The surface covered by this binder lay on acireductone dioxygenase from Aquifex aeolicus, where strands, helices and loops brought aromatic and aliphatic side chains together with charged ones. The binder was a 68-residue minibinder.

Target sequence: MSRLRIYTESGELIKDITDPKEIAEELQKINVLFERWRANAPLKENASDEEIINAYKHEIDRLINKYGFQSYDVIAMTPEHPKKDELRQKFLKEHTHSDFEVRYFVYGDGVFYLHPNDKVYILHCTAGDLISVPPNTKHWFDMGENPNFKCIRLFTTPEGWVAEYTGSDIAEKFPKYEEVVNG

Starting binder sequence: DERFLELEGSEPYYYTKKILDILLKKAENGKLTEKIESGIGFNIYAKFGEYFESAEEVKAYMKYLLSQ

Predicted starting complex, target first:
């Protein structure tokens, strides 16, 4: 179940929300889109990337038309990924992008940390969740020690994938994936 | 090098070529900055990490493909 916890920069809990409509309302205040999607057709466990894209094409096309995204693909992470620990350390550092960061969770989960102002928004994203983080929003991501997810990614141009690291160590002050998903 | 030749016909080969084509088409002057190369290299590495030893190797692979 998806969950949003909002903290001060000093780590004091302000809100703790599990209702998807309330999550979307709070994230809208910081210009972060949050939606829950449904597939147009049933998906099997072994569905191909093409079958996955086709099942969500109506939602993908809606976002393309509304926000002007140019492309999409599928990204995945498994616990057997040989570079999972190296990649986790890179994702854990606070950064921004010059484009929207758009992820729809087909399966699995991950934790987004959004630091747009003087608060930290910790969003546990789960299967069925769409998140879109605007350009130049300070954030980081934790996939956990044993990552297991597949996401549809929407983007305007690959240049927007380049991370601009803030140099801050603020991520070290907040709970990691294992505490977030178990707490 | 010989390892890069072995990637021909693979998913990372076609994906990397596609991304490079998109990037160069938009660049108009045919060149990628070091920052773009490094950031794209990291993203391809994250997607295809089982095929590469490092993000730097992906960056080298991108340069190899551009030289073909």

Nothing was measured in a lab: every structure and outcome came from a computational model.

At the start, the binder's second helix laid I19, I22 and L23 against target P158, while its third helix reached from target W161 and V162 across to L87 and F91. Each mutant carried one replacement and was compared with the parent sequence, meaning the best design up to that point.

## Mutant 1: E28P

E28P, in a binder loop, gave a better predicted binder. Neither glutamate nor proline made lasting contact with the target, and binder N43 lost its hydrogen bond to the backbone of target W161, so the contacts did not explain the gain. Proline may have stiffened the loop in a useful shape. This mutant became the parent sequence.

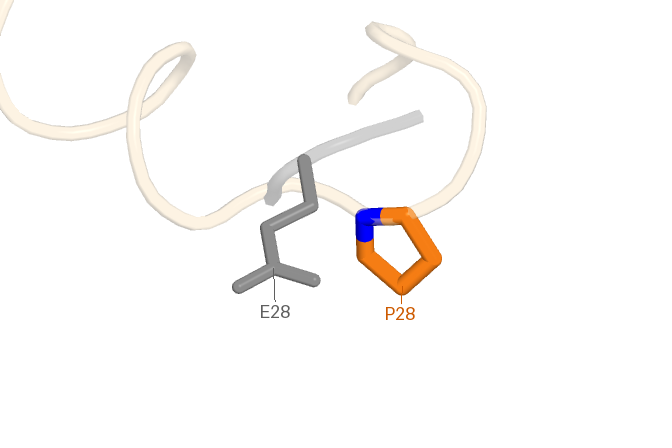
E28P, with the old binder laid onto the new pose, the old side chain gray and the new one orange; target residues, otherwise blue, are too distant to appear. Throughout, dashed lines are the polar contacts of just the one model drawn; the text counts only contacts that most of the models share.

## Mutant 2: Y13S

Y13S, in the binder's second helix, ranked far worse. Neither residue steadily touched the target, yet binder Y15 lost its hydrogen bond to target R153, and binder I19 and I22 left target P158, although other contacts formed. Perhaps the tyrosine ring had supported the binder's own fold. The parent sequence was kept.

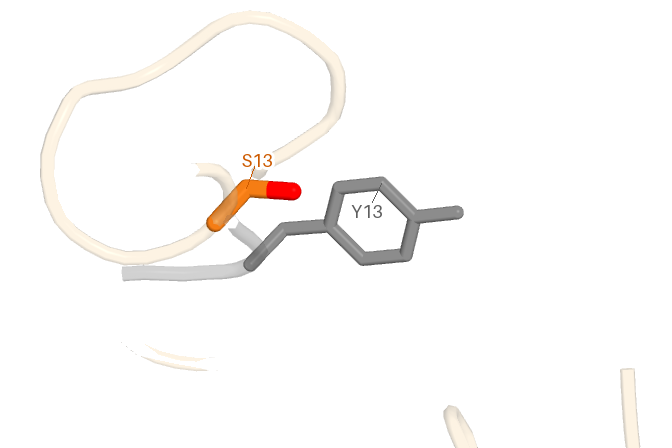
Y13S, with no target residue near enough to draw.

## Mutant 3: E53D

The loop replacement E53D probably made a poorer predicted binder. Both acids only grazed target K83. Elsewhere, binder Y45 lost its hydrogen bond to target E86, and binder I36 and I40 lost some packing, but the link to a shorter side chain was unclear. Glutamate stayed.

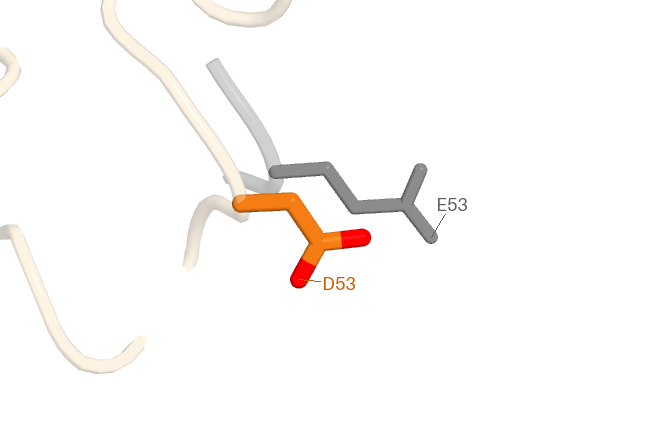
E53D, with no target residue within drawing range.

## Mutant 4: A46S

A46S, in the binder's third helix, ranked about the same as the parent sequence. Like alanine, serine rested against target L87 and made a backbone hydrogen bond to target H81, while binder E50 gained contact with target P82. The site seemed to accept a small hydroxyl without rewarding it, and serine was not carried forward.

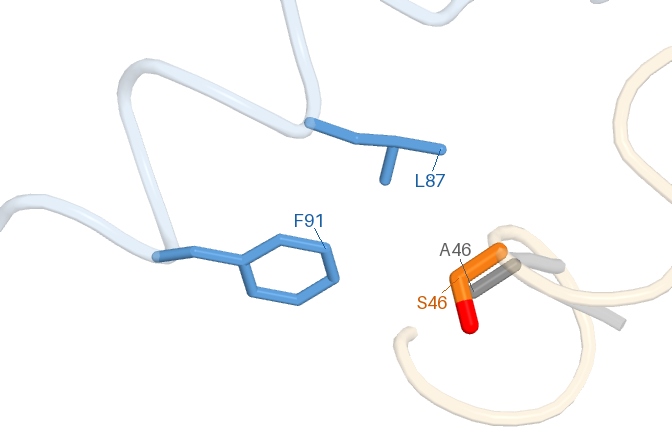
A46S beside target L87 and F91.

## Mutant 5: L32F

With L32F in a loop, the binder was less likely to bind, by the model. Neither side chain held a steady target contact. Binder K26 gained a salt bridge to target E159, but binder L23 left target P158 and binder A46 lost its bond to target H81. The bulkier ring may have shifted the helices. Leucine was retained.

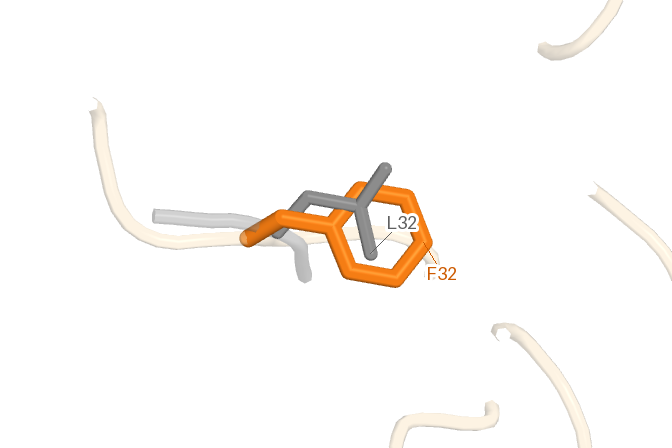
L32F, with no target residue close enough to show.

## Mutant 6: Y45Q

Y45Q, in the binder's third helix, was predicted to destabilize the complex. Tyrosine had lain against target K83 and E86 and hydrogen-bonded to E86, whereas glutamine only brushed those residues and target H81. Glutamine can also form hydrogen bonds, but it apparently lacked the reach and broad face of the ring. The replacement was dropped.

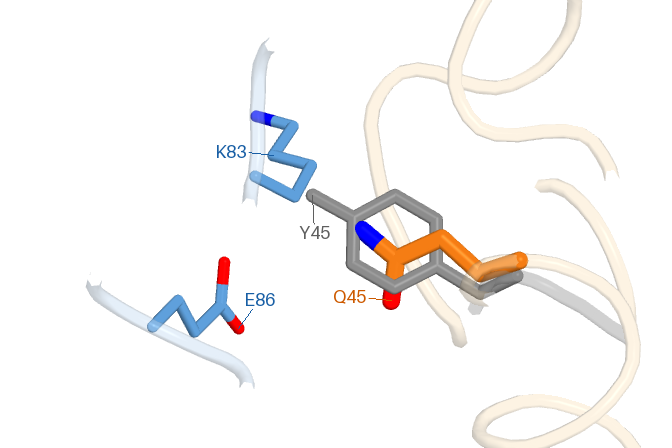
Y45Q with target K83 and E86.

## Mutant 7: K26L

K26L, in the binder's second helix, was predicted to stabilize the complex. Lysine had only skimmed target T156 and T157, while leucine settled against target Q70, F155 and P158.

The neighbours rearranged too. Binder L23 gained target F155 and W161 while leaving E159, and binder L32 reached target P158 as binder I19 and I22 moved off it. A nonpolar side chain probably suited the phenylalanine and proline rings better than a flexible, charged one. The parent sequence now carried E28P and K26L.

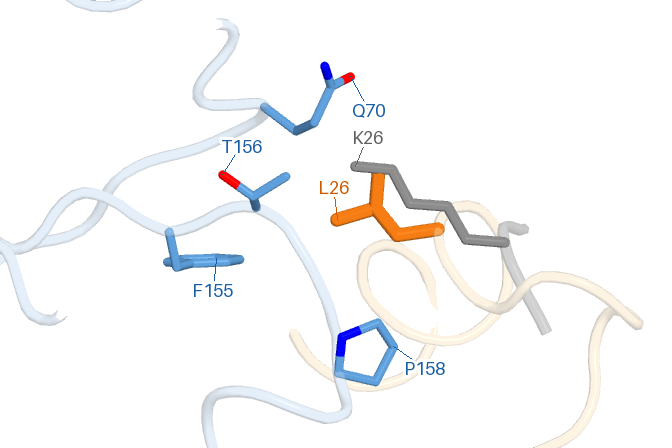
K26L, with the old binder laid onto the new pose, among target Q70, F155, T156 and P158.

## Mutant 8: Y61F

Y61F, in the binder's fourth helix, ranked better. Neither ring had a persistent target contact, and the interface gained only packing between binder Y15 and target D73. Removing the hydroxyl might have improved the binder's internal packing, though the contacts could not establish that. Y61F joined E28P and K26L in the parent sequence.

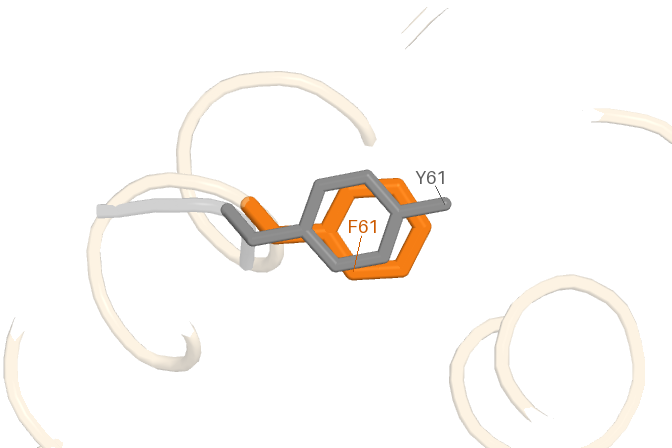
Y61F, too far from the target for any of its residues to be drawn.

## Mutant 9: I19R

I19R, in the binder's second helix, was far less likely to bind, by the model. Isoleucine had nestled against target F155 and W161; with arginine, the binder could not be placed reliably. A long, charged side chain presumably fitted poorly against this aromatic patch. Isoleucine stayed.

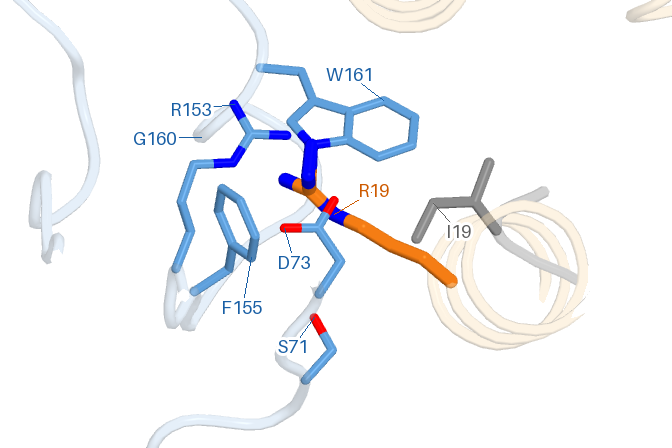
I19R with target S71, D73, R153, F155, G160 and W161.

## Mutant 10: F42Y

F42Y, in the binder's third helix, was a poorer predicted binder. Phenylalanine had contacted target L87, K90 and F91. Tyrosine kept L87 and K90 but lost F91, and binder I19, I22 and L23 came away from target F155. The added hydroxyl may have been hard to accommodate in a largely nonpolar site, and it was not kept.

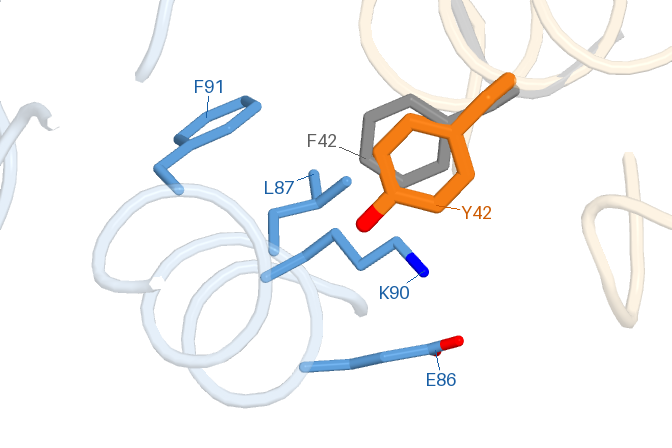
F42Y among target E86, L87, K90 and F91.

## Mutant 11: L26N

L26N, in the binder's second helix, ranked far worse. Leucine's packing against target Q70, F155 and P158 gave way to glancing contact with target T157 and E159, and binder I19 and I22 slid from target F155 back to P158. Since neither lysine nor neutral asparagine matched leucine, the benefit probably came from nonpolar packing more than from removing a charge. Leucine remained.

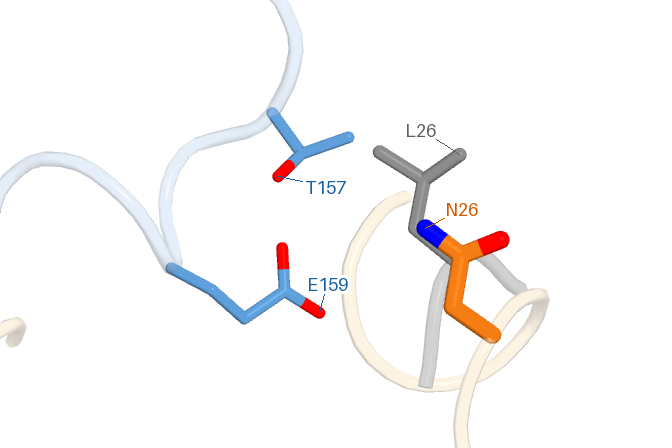
L26N, with the old binder laid onto the new pose, near target T157 and E159.

## Mutant 12: Y45Q

Y45Q came up again, now in a parent sequence that included K26L and Y61F, and was predicted to destabilize the complex greatly. Tyrosine's packing against target K83, E86 and L87 disappeared, along with its hydrogen bond to E86. Glutamine made only faint contact with target H81 and K83. The gains elsewhere had apparently not made the ring dispensable, and tyrosine stayed.

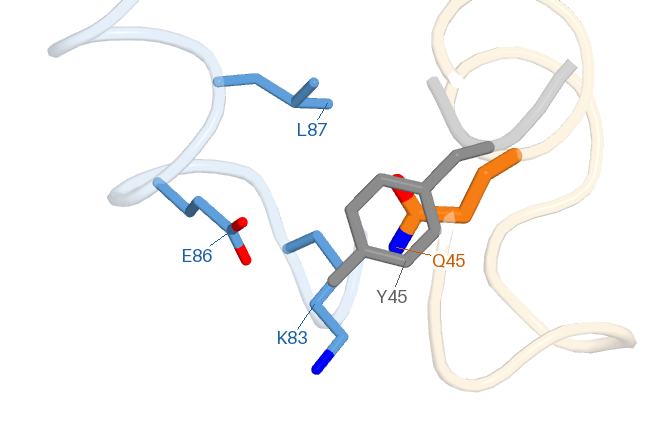
Y45Q with target K83, E86 and L87.

## Mutant 13: I36E

I36E, in the binder's third helix, was about as likely to bind as the parent sequence, by the model. Glutamate kept isoleucine's contacts with target P158, E159 and V162, despite bringing a like charge near E159. Some contacts elsewhere lapsed, including binder L26 with target P158. The position may have been exposed enough for the charge to face water. The replacement was not adopted.

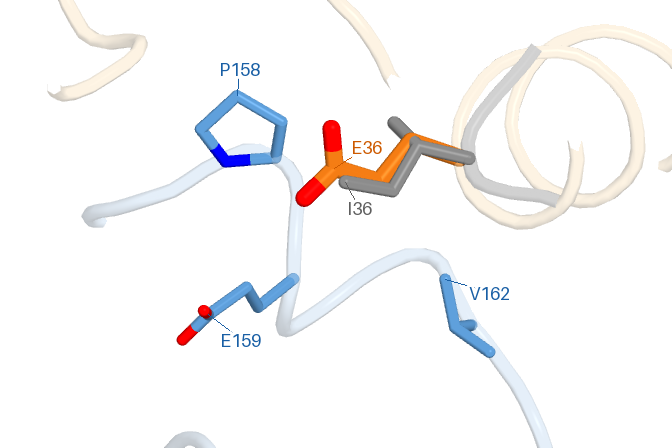
I36E beside target P158, E159 and V162.

## Mutant 14: Y45V

Y45V, in the binder's third helix, gave a far poorer predicted binder. Valine still met target K83, but lost tyrosine's contacts with target E86 and L87, including the hydrogen bond. A new salt bridge from binder E53 to target K83 did not compensate. Neither polar glutamine nor nonpolar valine had substituted, suggesting that the site favored a large ring with a polar tip. Tyrosine was retained.

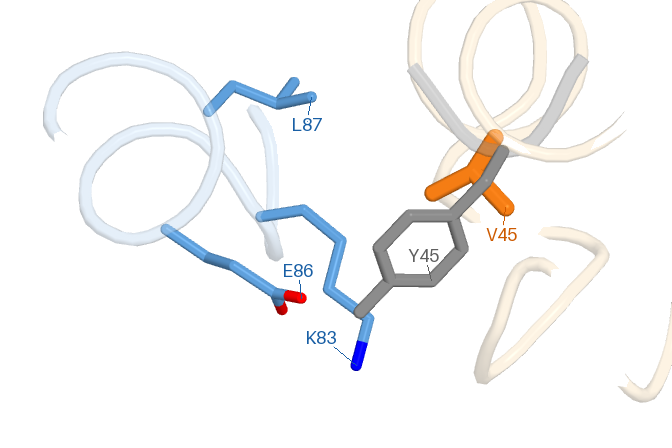
Y45V next to target K83, E86 and L87.

## Mutant 15: I36V

I36V, in the binder's third helix, left the ranking essentially unchanged. Although a carbon shorter, valine reached the same target residues, P158, E159 and V162. Together with the glutamate result, this suggested a tolerant position. The parent sequence kept isoleucine.

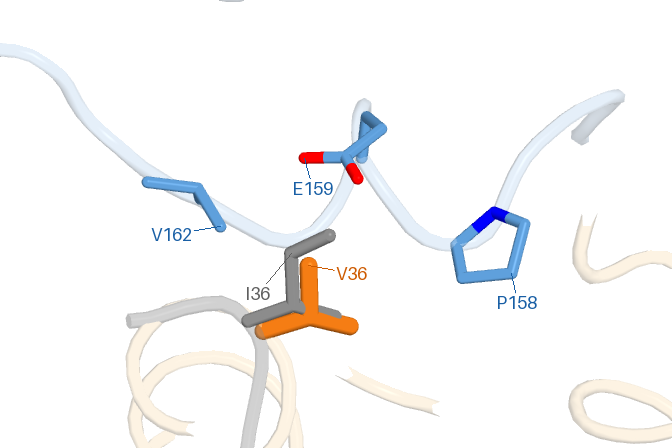
I36V with target P158, E159 and V162.

## Mutant 16: N43L

N43L, in the binder's third helix, was predicted to destabilize the complex severely. Asparagine had hydrogen-bonded to target R153 and the backbone of target W161. Leucine still leaned on W161, but its side chain could form neither bond, and binder I19, I22 and L23 lost target F155. Because the two side chains are similar in size, the missing amide was the likely cause. Asparagine stayed.

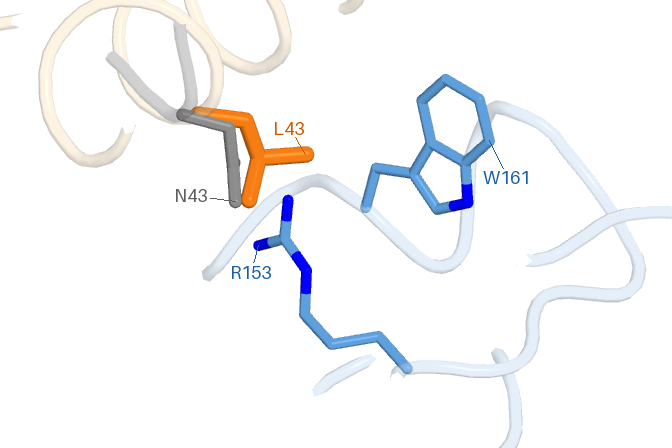
N43L with target R153 and W161.

## Mutant 17: L23F

L23F, in the binder's second helix, was neither a better nor a poorer predicted binder. Phenylalanine kept leucine's contacts with target F155, P158 and W161 and added T157, while binder I19 and I22 lost target F155. The larger ring may simply have traded its neighbours' packing for its own. It was not carried forward.

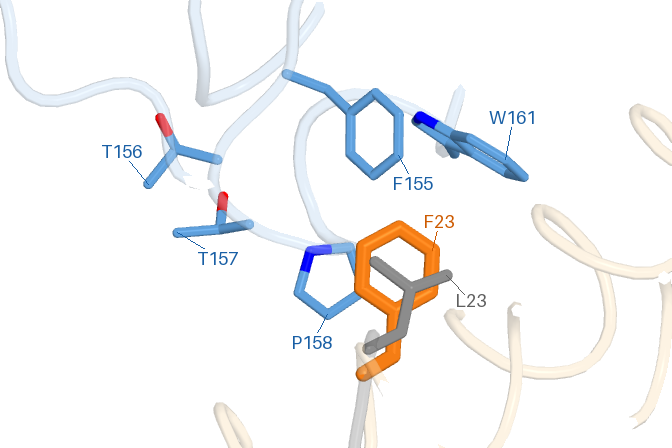
L23F among target F155, T156, T157, P158 and W161.

## Mutant 18: A27I

A27I, in the loop after the binder's second helix, ranked worse. Alanine had scarcely reached target P158, whereas isoleucine pressed against it. However, binder I19, I22 and L23 all parted from target F155, so the added bulk may have won a local contact by displacing the helix. Alanine was kept.

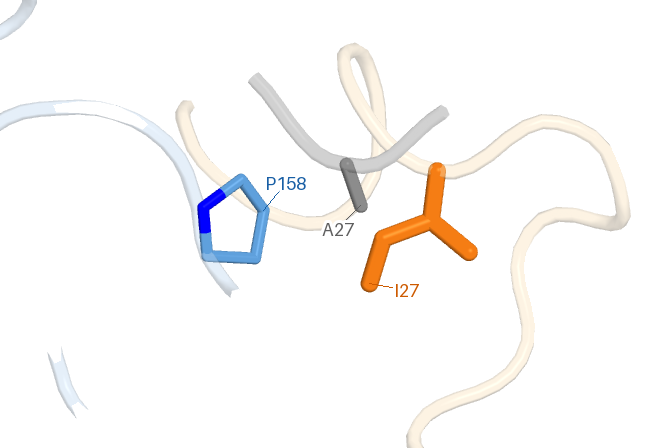
A27I beside target P158.

## Mutant 19: G39I

G39I, in the binder's third helix, was much less likely to bind, by the model. Glycine had lightly touched target W161, and with isoleucine no dependable arrangement of the complex emerged. Having no side chain probably let the helix approach the tryptophan closely, leaving little room for a branched residue. Glycine remained.

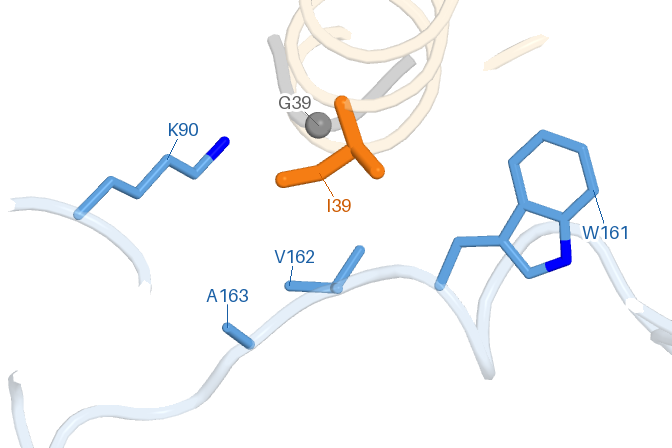
G39I with target K90, W161, V162 and A163.

## The resulting design

The best design overall carried E28P, K26L and Y61F. It ranked far better than the starting binder, and its interface was predicted with confidence.

Final binder sequence: DERFLELEGSEPYYYTKKILDILLKLAPNGKLTEKIESGIGFNIYAKFGEYFESAEEVKAFMKYLLSQ

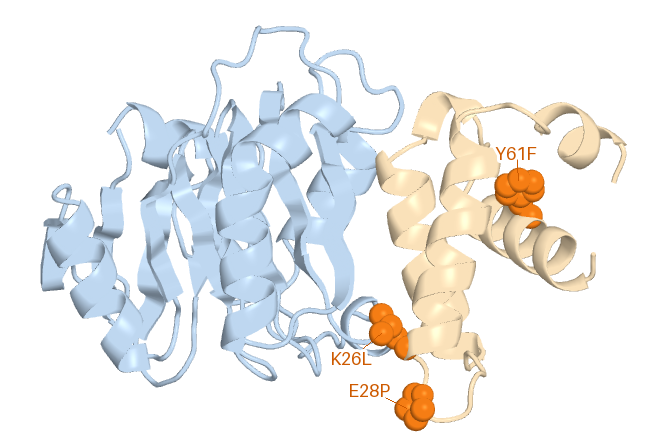
The whole final complex, with the target pale blue, the binder pale orange and the side chains that differ from the start as orange spheres.

Against this target, the predictions favored a nonpolar face on the binder's second helix, with I19, I22, L23 and L26 covering the patch formed by target F155, P158 and W161. On the third helix, they favored an amide at binder position 43 for target R153 and the W161 backbone, phenylalanine at 42 for target L87, K90 and F91, and tyrosine at 45 to lie along target K83 and bond to E86. Binder Y15 hydrogen-bonded to target D73 and R153, and binder K35 paired with target E164, but neither was tested by replacement.

Away from the interface, the predictions preferred binder P28 and F61 and the original Y13, possibly for their effects on the fold. Binder positions 23, 36 and 46 tolerated the replacements tried, without gain.

The binder changes to avoid, by the model, were charged or polar side chains at 19 and 26, added bulk at 27, 32 and 39, a hydroxyl on the ring at 42, and loss of the amide at 43 or the tyrosine at 45.